Q: The target is a bacterial cupin: MELNNMNMKVFNELSDIKEVEIMPGLHAKILHSKNQTIVFWRIEEGADLPAHSHPHEQISIINSGDFKLRIGNKERVLSTGSIAIIPSNVEHEAKALTYCEITDVFNPCREDLKYSENEG

The starting binder is a nanobody, numbered sequentially rather than by an antibody scheme: QVQLQESGGGLVQAGGSLRLSCAASGSSIGTSIITWYRQAPGKQREWVATMLGGGFEFYASSVEGRFTLSRDNAKNTVYLQMNSLKPEDTAVYYCNLNTSKNEYWGQGTQVTVSS

A model of the two together, with the target as the first chain:
């Protein structure tokens, strides 16, 4: 398959992705591929991620900071270099104990997180 | 140019319901992030709820279970259904639309909940 036949930008820069505050203290840059979604989080100290679930499997990578994460009935404070796997449809919630930078990867692509400027 | 028009505010007794509308032109709600904020007199603006273009929804803890987002793509309109209203919900409610490059605000609609 030639790349020119794919409607996909294969090289990306974080500086070109607009950061949006999804909820208080949770700032996201969101990138989609065909089968995956990646979210680059900047999370202010004290911000809460309310309990929720989704059918997508999620991997959370703690790039910096201390992040209290509950997955189902397990809870742990994660720090730089920690990696969590959140299985499909398992409830999770979190609190940033410090300023955090976190990368989330979802499979399949999170269609519910899509938005685009080039349509308007 | 993107324009937002809120409507549906008014006076209601505690326990009652209202549905707010945010009608957008110049940009599709299916490709934008729509956020409701509210501001009571003398208070800081408070985040209420966010709907992403793909349909995912987030709610402030103070309104979760009572307020519900929905949309009508054909009318390019997002709704905020507000049930079990409390005097603490009294505020001017603002619709905010974010694209990947720009942010837009409506002029607000007043919600007053009497006890």
């Amino acid at each position: 398959m030639e790349l020119n036949n794919m409607n996909m930008k294969v090289f990306n820069e974080l500086s070109d992705i607009k950061e949006v505050e999804i909820m208080p203290g949770l700032h996201a840059k969101i990138l989609h591929s065909k089968n995956q979604t990646i979210v680059f989080w900047r999370i202010e100290e004290g911000a809460d991620l309310p309990a929720h679930s989704h059918p997508h499997e999620q991997i959370s990578i703690i790039n910096s900071g201390d992040f209290k994460l509950r997955i189902g009935n397990k809870e742990r404070v994660l720090s730089t270099g920690s990696i969590a796997i959140i299985p499909s449809n398992v409830e999770h919630e979190a609190k940033a104990l410090t300023y955090c930078e976190i990368t989330d990867v979802f499979n399949p692509c999170r269609e519910d997180l899509k938005y685009s400027e080039n349509e308007g | 140019q993107v324009q937002l028009q809120e409507s549906g505010g008014g006076l209601v007794q505690a326990g009652g319901s209202l549905r707010l509308s945010c009608a957008a032109s110049g940009s599709s709600i299916g490709t934008s992030i729509i956020t409701w904020y509210r501001q009571a007199p003398g208070k800081q603006r408070e985040w209420v709820a966010t709907m992403l273009g793909g349909g995912f929804e987030f709610y402030a803890s103070s309104v979760e279970g009572r307020f519900t987002l929905s949309r009508d793509n054909a009318k390019n309109t997002v709704y905020l259904q507000m049930n079990s209203l409390k005097p603490e919900d009294t505020a001017v409610y603002y619709c905010n639309l974010n694209t990947s490059k720009n942010e837009y605000w409506g002029q607000g609609t007043q919600v007053t909940v009497s006890s």

A: Every structure here is modeled, and every verdict on binding is a prediction from that model, not a measurement.

Q: The first variant makes the change L52→Y in the binder's CDR2, where leucine rests against target L113. How does it fare?

A: It is a predicted loss, so the starting design remains the current lead. No reliable pose emerges, but tyrosine's hydroxyl may be a poor match for a nonpolar neighbor.

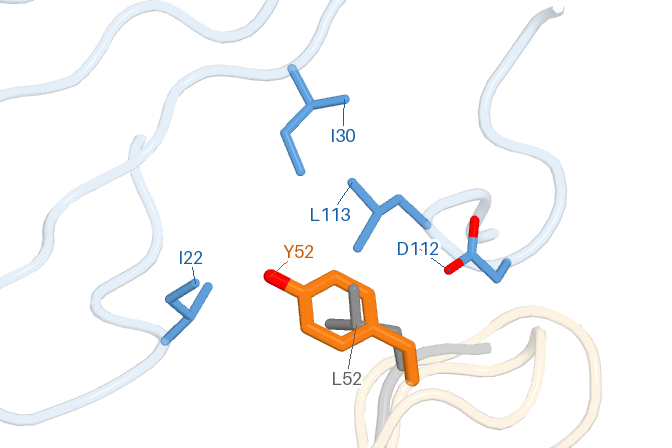
L52→Y near target I22, I30, D112 and L113, with the old side chain gray, the new one orange and target residues blue. In every panel, a dashed line is a polar contact in that particular model; a bond that most other predictions lack is treated as absent in the text.

Q: What about T31→K in CDR1 with S100→V in CDR3? T31 hydrogen-bonds to target S116, and S100 to target E117.

A: The pair is predicted to be damaging and is dropped. The model cannot place the binder with confidence. Valine has no hydroxyl to offer target E117, though either change could be responsible.

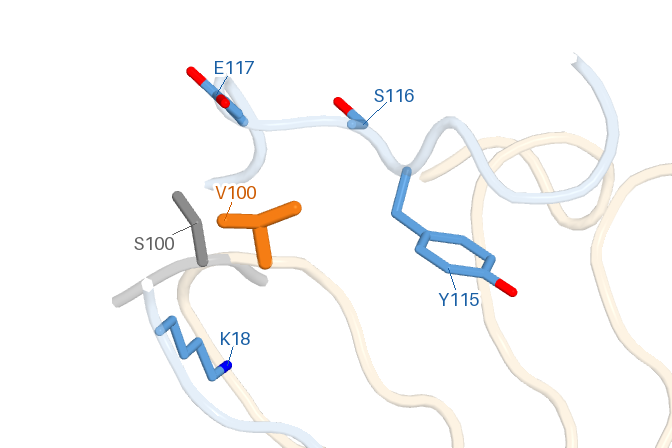
S100→V beside target K18, Y115, S116 and E117.

Q: S32 in CDR1 only grazes target Y115. What does S32→M do?

A: It is predicted to be tolerated, with no advantage, so serine stays. Methionine also just grazes target Y115, suggesting that its extra length finds little to grip.

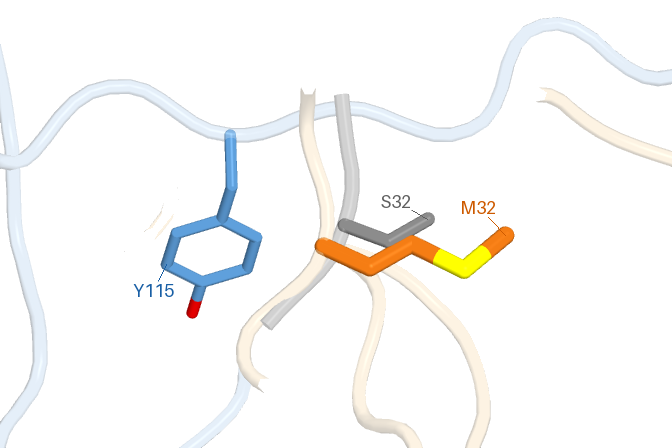
S32→M next to target Y115.

Q: Next, T31→E comes with G54→W in CDR2. T31 bonds to and leans on target S116, while G54 makes a backbone hydrogen bond with target K114.

A: This is a predicted gain and becomes the current lead. E31 hydrogen-bonds to target S116 through both backbone and side chain. W54 gives up the bond to target K114 but lies against target E111 and D112, and binder S100 now bonds to the backbone of target S116 and E117. The indole's broad surface may help, but the two changes cannot be credited separately.

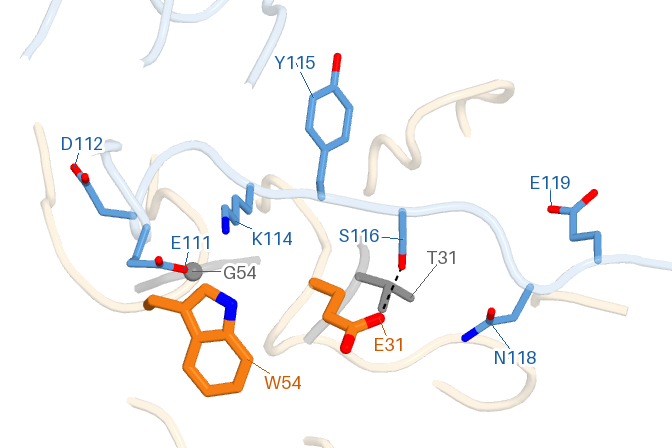
T31→E and G54→W among target E111, D112, K114, Y115 and S116.

Q: How about L52→F with G55→F, both in CDR2? L52 now touches target I22 and L113, and G55 has no lasting contact.

A: Together they are predicted to be advantageous, and both enter the current lead. F52 keeps leucine's partners and also reaches target I30 and W41. F55 settles against target H54, P55, H56 and D112, while binder E31 moves its backbone bond to target Y115. One ring plausibly fills a hydrophobic pocket better and the other covers unused surface, though their shares are unknown.

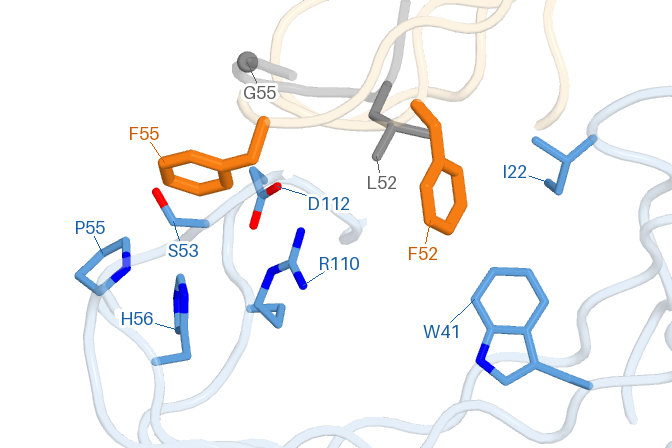
L52→F and G55→F with target I22, W41, P55, H56 and D112.

Q: Y104 in CDR3 barely brushes target E117. What happens with Y104→T?

A: A loss is predicted, and tyrosine stays. T104 makes no steady contact, and elsewhere binder S27 and E31 lose hydrogen bonds to target S116 and Y115. So faint an original contact does not explain this; the ring may support the loop itself.

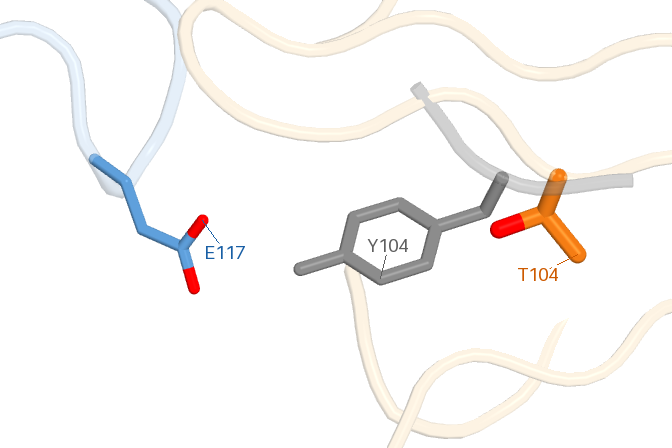
Y104→T near target E117.

Q: And Y104→D with G30→S in CDR1? The tyrosine skims target E117, and the glycine skims target D112.

A: This variant is predicted to be damaging and is set aside. Neither new residue holds on to the target, and the same CDR1 bonds disappear. Removing the tyrosine could be enough, as the threonine result suggests, so serine's part is unclear.

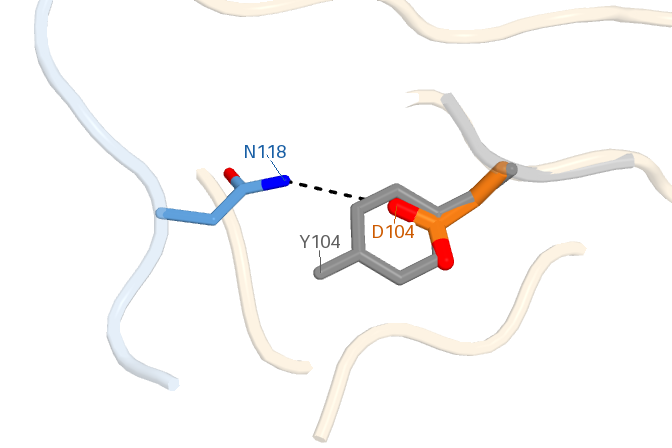
Y104→D near target N118, with the old binder laid onto the new pose.

Q: G53 in CDR2 lightly touches target D112 and L113. How does G53→I do?

A: It brings a large predicted loss, and glycine is kept. I53 meets target I30 and R110, but the binder shifts, with F52 reaching target A28 and V39 and CDR1 losing bonds. There is probably too little room for a side chain in the original pose.

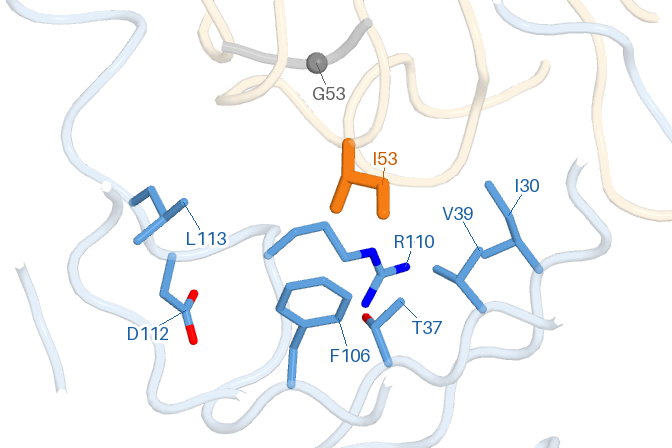
G53→I among target I30, R110, D112 and L113.

Q: What of T99→I in CDR3? T99 lies against target Y115 and E117, hydrogen-bonds to E117, and bonds through its backbone to target K18.

A: The change is predicted to be damaging, so it goes no further. I99 keeps only a faint contact with target Y115. Isoleucine is branched like threonine but bulkier and without a hydroxyl, which likely suits these charged neighbors less well.

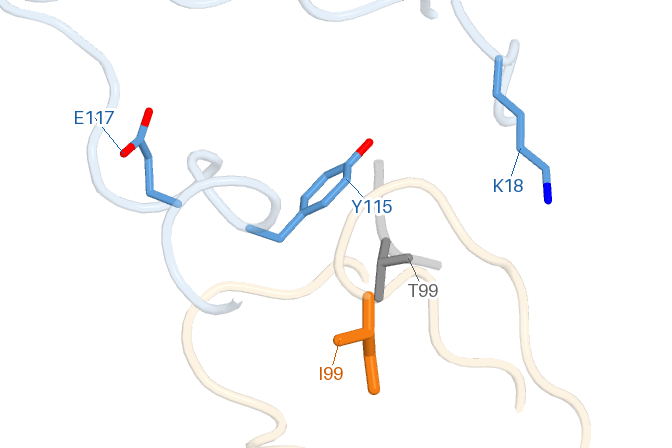
T99→I with target K18, Y115 and E117.

Q: Suppose S32→V joins F52→Y. S32 grazes target D112, K114 and Y115, while F52 sits among target I22, I30, W41 and L113.

A: That is a predicted loss, leaving the current lead unchanged. Y52 keeps the same partners and V32 rests on target L113 and Y115, but binder E31 loses its hold on target K114 and Y115. Burying a hydroxyl may be costly, which would fit the earlier tyrosine at 52, although valine could contribute too.

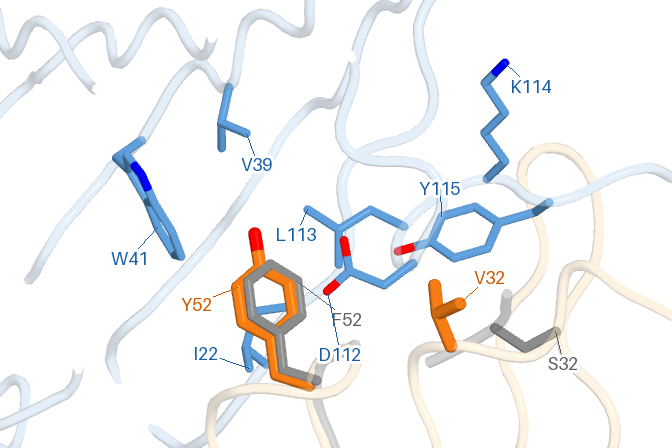
F52→Y and S32→V with target I22, W41, L113 and Y115.

Q: Now G53→P with F58→L, both in CDR2. G53 is just within reach of target D112 and L113, and F58 spreads over target I22, M23, L26 and P50.

A: The combination is predicted to be damaging and is not kept. The pose moves, P53 meets target K114 and Y115, and L58 retains only target I22. Proline may constrain the loop, and leucine may be too small for the patch the ring covers.

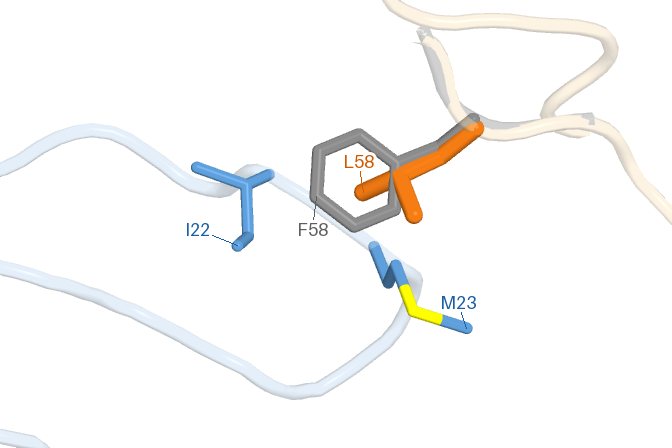
F58→L beside target I22 and M23, with the old binder laid onto the new pose.

Q: How do G26→N in CDR1 and T50→V in CDR2 fare? G26 brushes target S116 and E117. T50 touches target I22 and hydrogen-bonds to its backbone.

A: They give a predicted loss, and neither is adopted. N26 only skims target N118 and G120, and V50 only skims target I22 and M23. Valine has threonine's shape but cannot make that hydrogen bond, a plausible cause that this pair does not isolate.

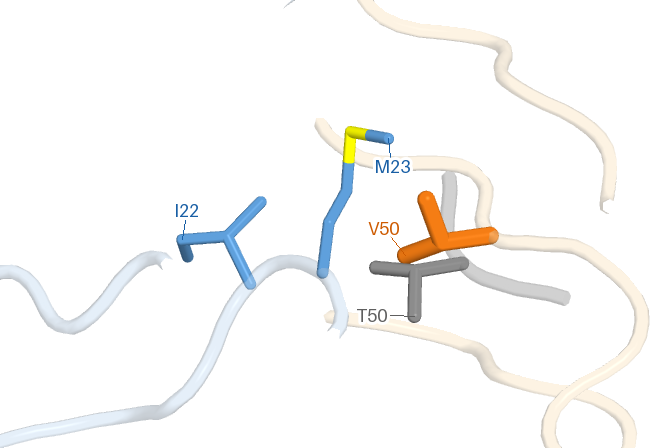
T50→V beside target I22 and M23.

Q: F56 in CDR2 now rests on target L49, P50 and H52. What does F56→L do?

A: It is predicted to be advantageous, and the current lead now carries it. L56 keeps target P50 and H52 and lets go of L49. The contacts alone do not explain the gain; a smaller, more flexible side chain may fit more comfortably here.

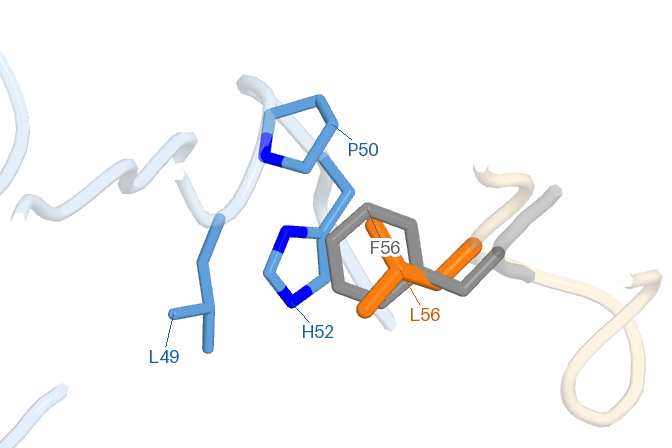
F56→L against target L49, P50 and H52.

Q: Then there is G53→L with N102→F in CDR3. G53 grazes target D112 and L113, and the backbone of N102 bonds to target K18.

A: The predicted loss is large, and both are discarded. L53 meets target I30 and T37, while F102 hardly reaches target K18. The binder shifts, pulling F52 off target L113 and W54 off target D112. The resemblance to the isoleucine variant points to crowding at 53, without clearing F102.

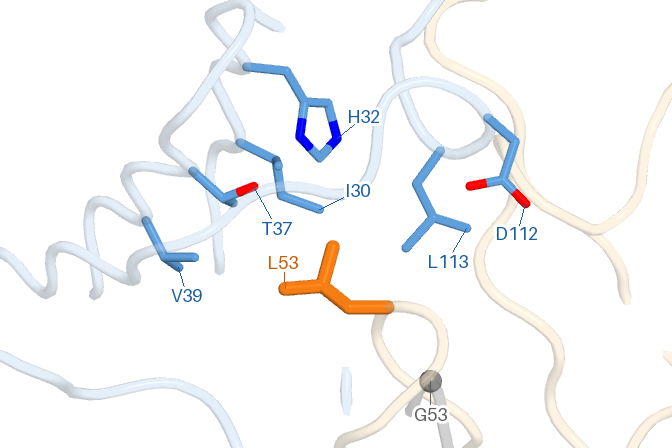
G53→L among target I30, T37, D112 and L113.

Q: What about E31→M with F55→S? E31 makes a backbone bond with target Y115, and F55 covers target H54, P55, H56 and D112.

A: This is predicted to be severely damaging, so the current lead stands. M31 lies along target K114, Y115 and S116, with a backbone bond to S116. S55 hydrogen-bonds to target D112 but abandons the histidines and proline, and binder F52 loses target W41. Losing the ring at 55 seems the likelier cause, though neither change appears alone.

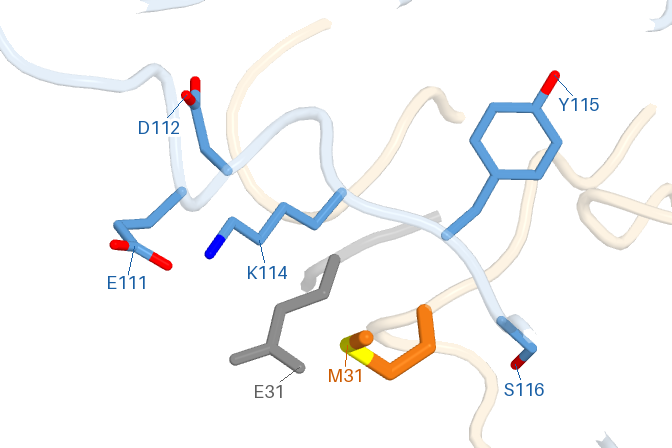
E31→M near target K114, Y115 and S116.

Q: Take G53→N by itself, again replacing the glycine that lightly touches target D112 and L113.

A: A large loss is predicted, and glycine remains. N53 bonds to the backbone of target K114, but the pose shifts: binder I33 and T50 no longer press on target I22, and F52 leaves target W41. Polar and nonpolar replacements both displace the binder, suggesting a need for glycine's small size or backbone freedom.

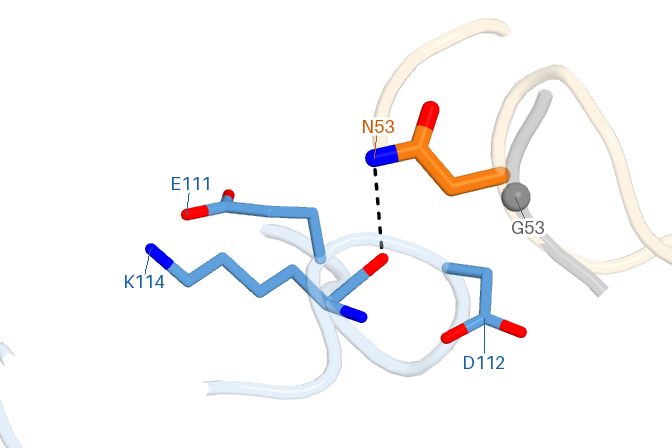
G53→N near target E111, D112 and K114, with the old binder laid onto the new pose.

Q: How does I33→L in CDR1 do with F52→S? I33 contacts target V20 and I22, and F52 contacts target I22, I30, W41 and L113.

A: The pair is a predicted loss and is left behind. L33 keeps its partners and adds target Y115. S52 hydrogen-bonds to target Y115 and the backbone of D112, but the binder moves and F58 loses target I22. The new polar bonds probably cannot repay an emptied hydrophobic pocket, though leucine's role is not separated.

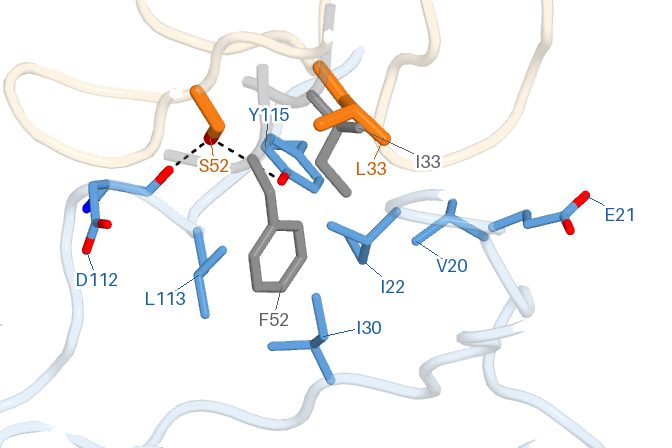
F52→S and I33→L with target V20, I22, D112, L113 and Y115.

Q: And F55→Y with N98→S in CDR3? F55 lies on target H54, P55, H56 and D112. N98 bonds to target K18 and touches target V20.

A: These are predicted to be tolerated, about level with the current lead, which stays. Y55 keeps the same partners. S98 only brushes target V20, and both it and binder N102 go without the bonds to target K18. Position 55 seems to accept a hydroxyl and those bonds seem dispensable, unless the effects offset each other.

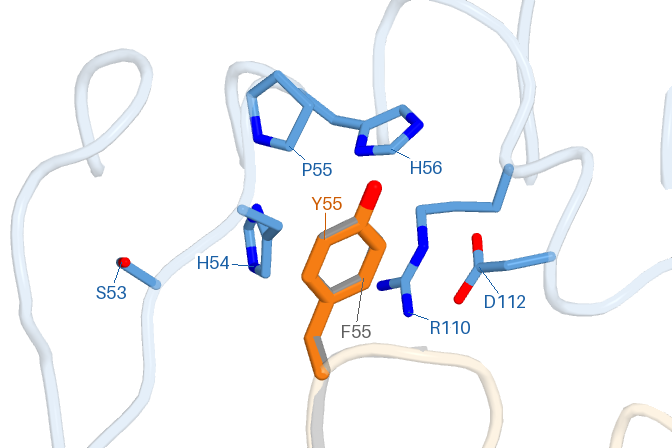
F55→Y against target H54, P55, H56 and D112.

Q: What happens with G30→A and F58→H? G30 skims target E111 and D112, while F58 covers target I22, M23, L26 and P50.

A: They are predicted to be strongly damaging and are not retained. A30 has no steady contact, H58 keeps only target M23, and the shifted binder loses packing on target I22 and W41. A smaller, polar ring likely suits this greasy patch poorly, although alanine may also disturb CDR1.

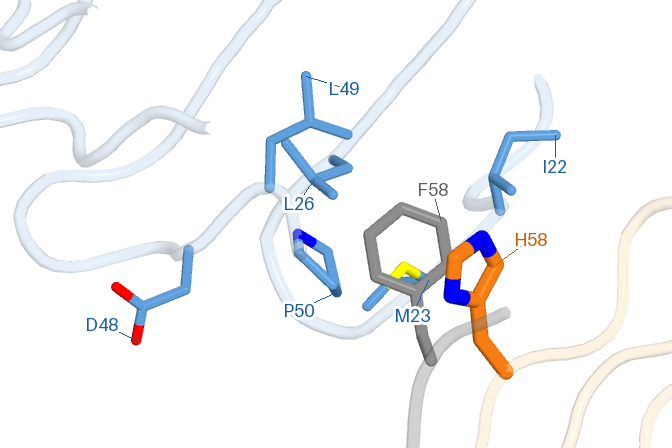
F58→H among target I22, M23, L26 and P50.

Q: Which design comes out best overall?

A: The one carrying T31→E, L52→F, G54→W, G55→F and F56→L. It is a large predicted gain over the start, with a confidently modeled interface.

Its sequence is: QVQLQESGGGLVQAGGSLRLSCAASGSSIGESIITWYRQAPGKQREWVATMFGWFLEFYASSVEGRFTLSRDNAKNTVYLQMNSLKPEDTAVYYCNLNTSKNEYWGQGTQVTVSS

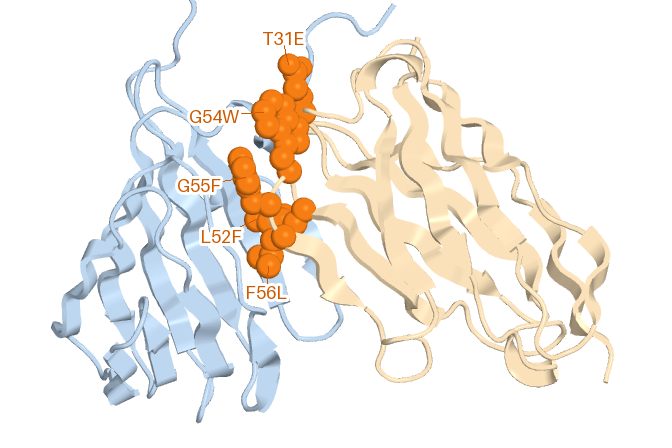
The whole final complex, with the target pale blue, the binder pale orange and the side chains that differ from the start as orange spheres.

Q: So what does this target want from a binder?

A: The predictions favor a largely hydrophobic CDR2. That means phenylalanine at 52 among target I22, I30, W41 and L113, an aromatic ring at 55 over target H54, P55 and H56, and phenylalanine at 58 across target I22, M23, L26 and P50. Leucine is preferred to phenylalanine at 56, and W54 lies on target D112. Binder I33 and framework W47 extend the packing to target V20, I22, M23 and P24.

Around that core, the favored design holds hydrogen bonds from T50 to target I22, E31 to target Y115 and T99 to target K18. The predictions argue most firmly against replacing G53, and also against losing T99 or Y104. Mostly on the evidence of paired changes, they disfavor a hydroxyl at 52, valine at 50, and small or polar substitutes for the rings at 55 and 58.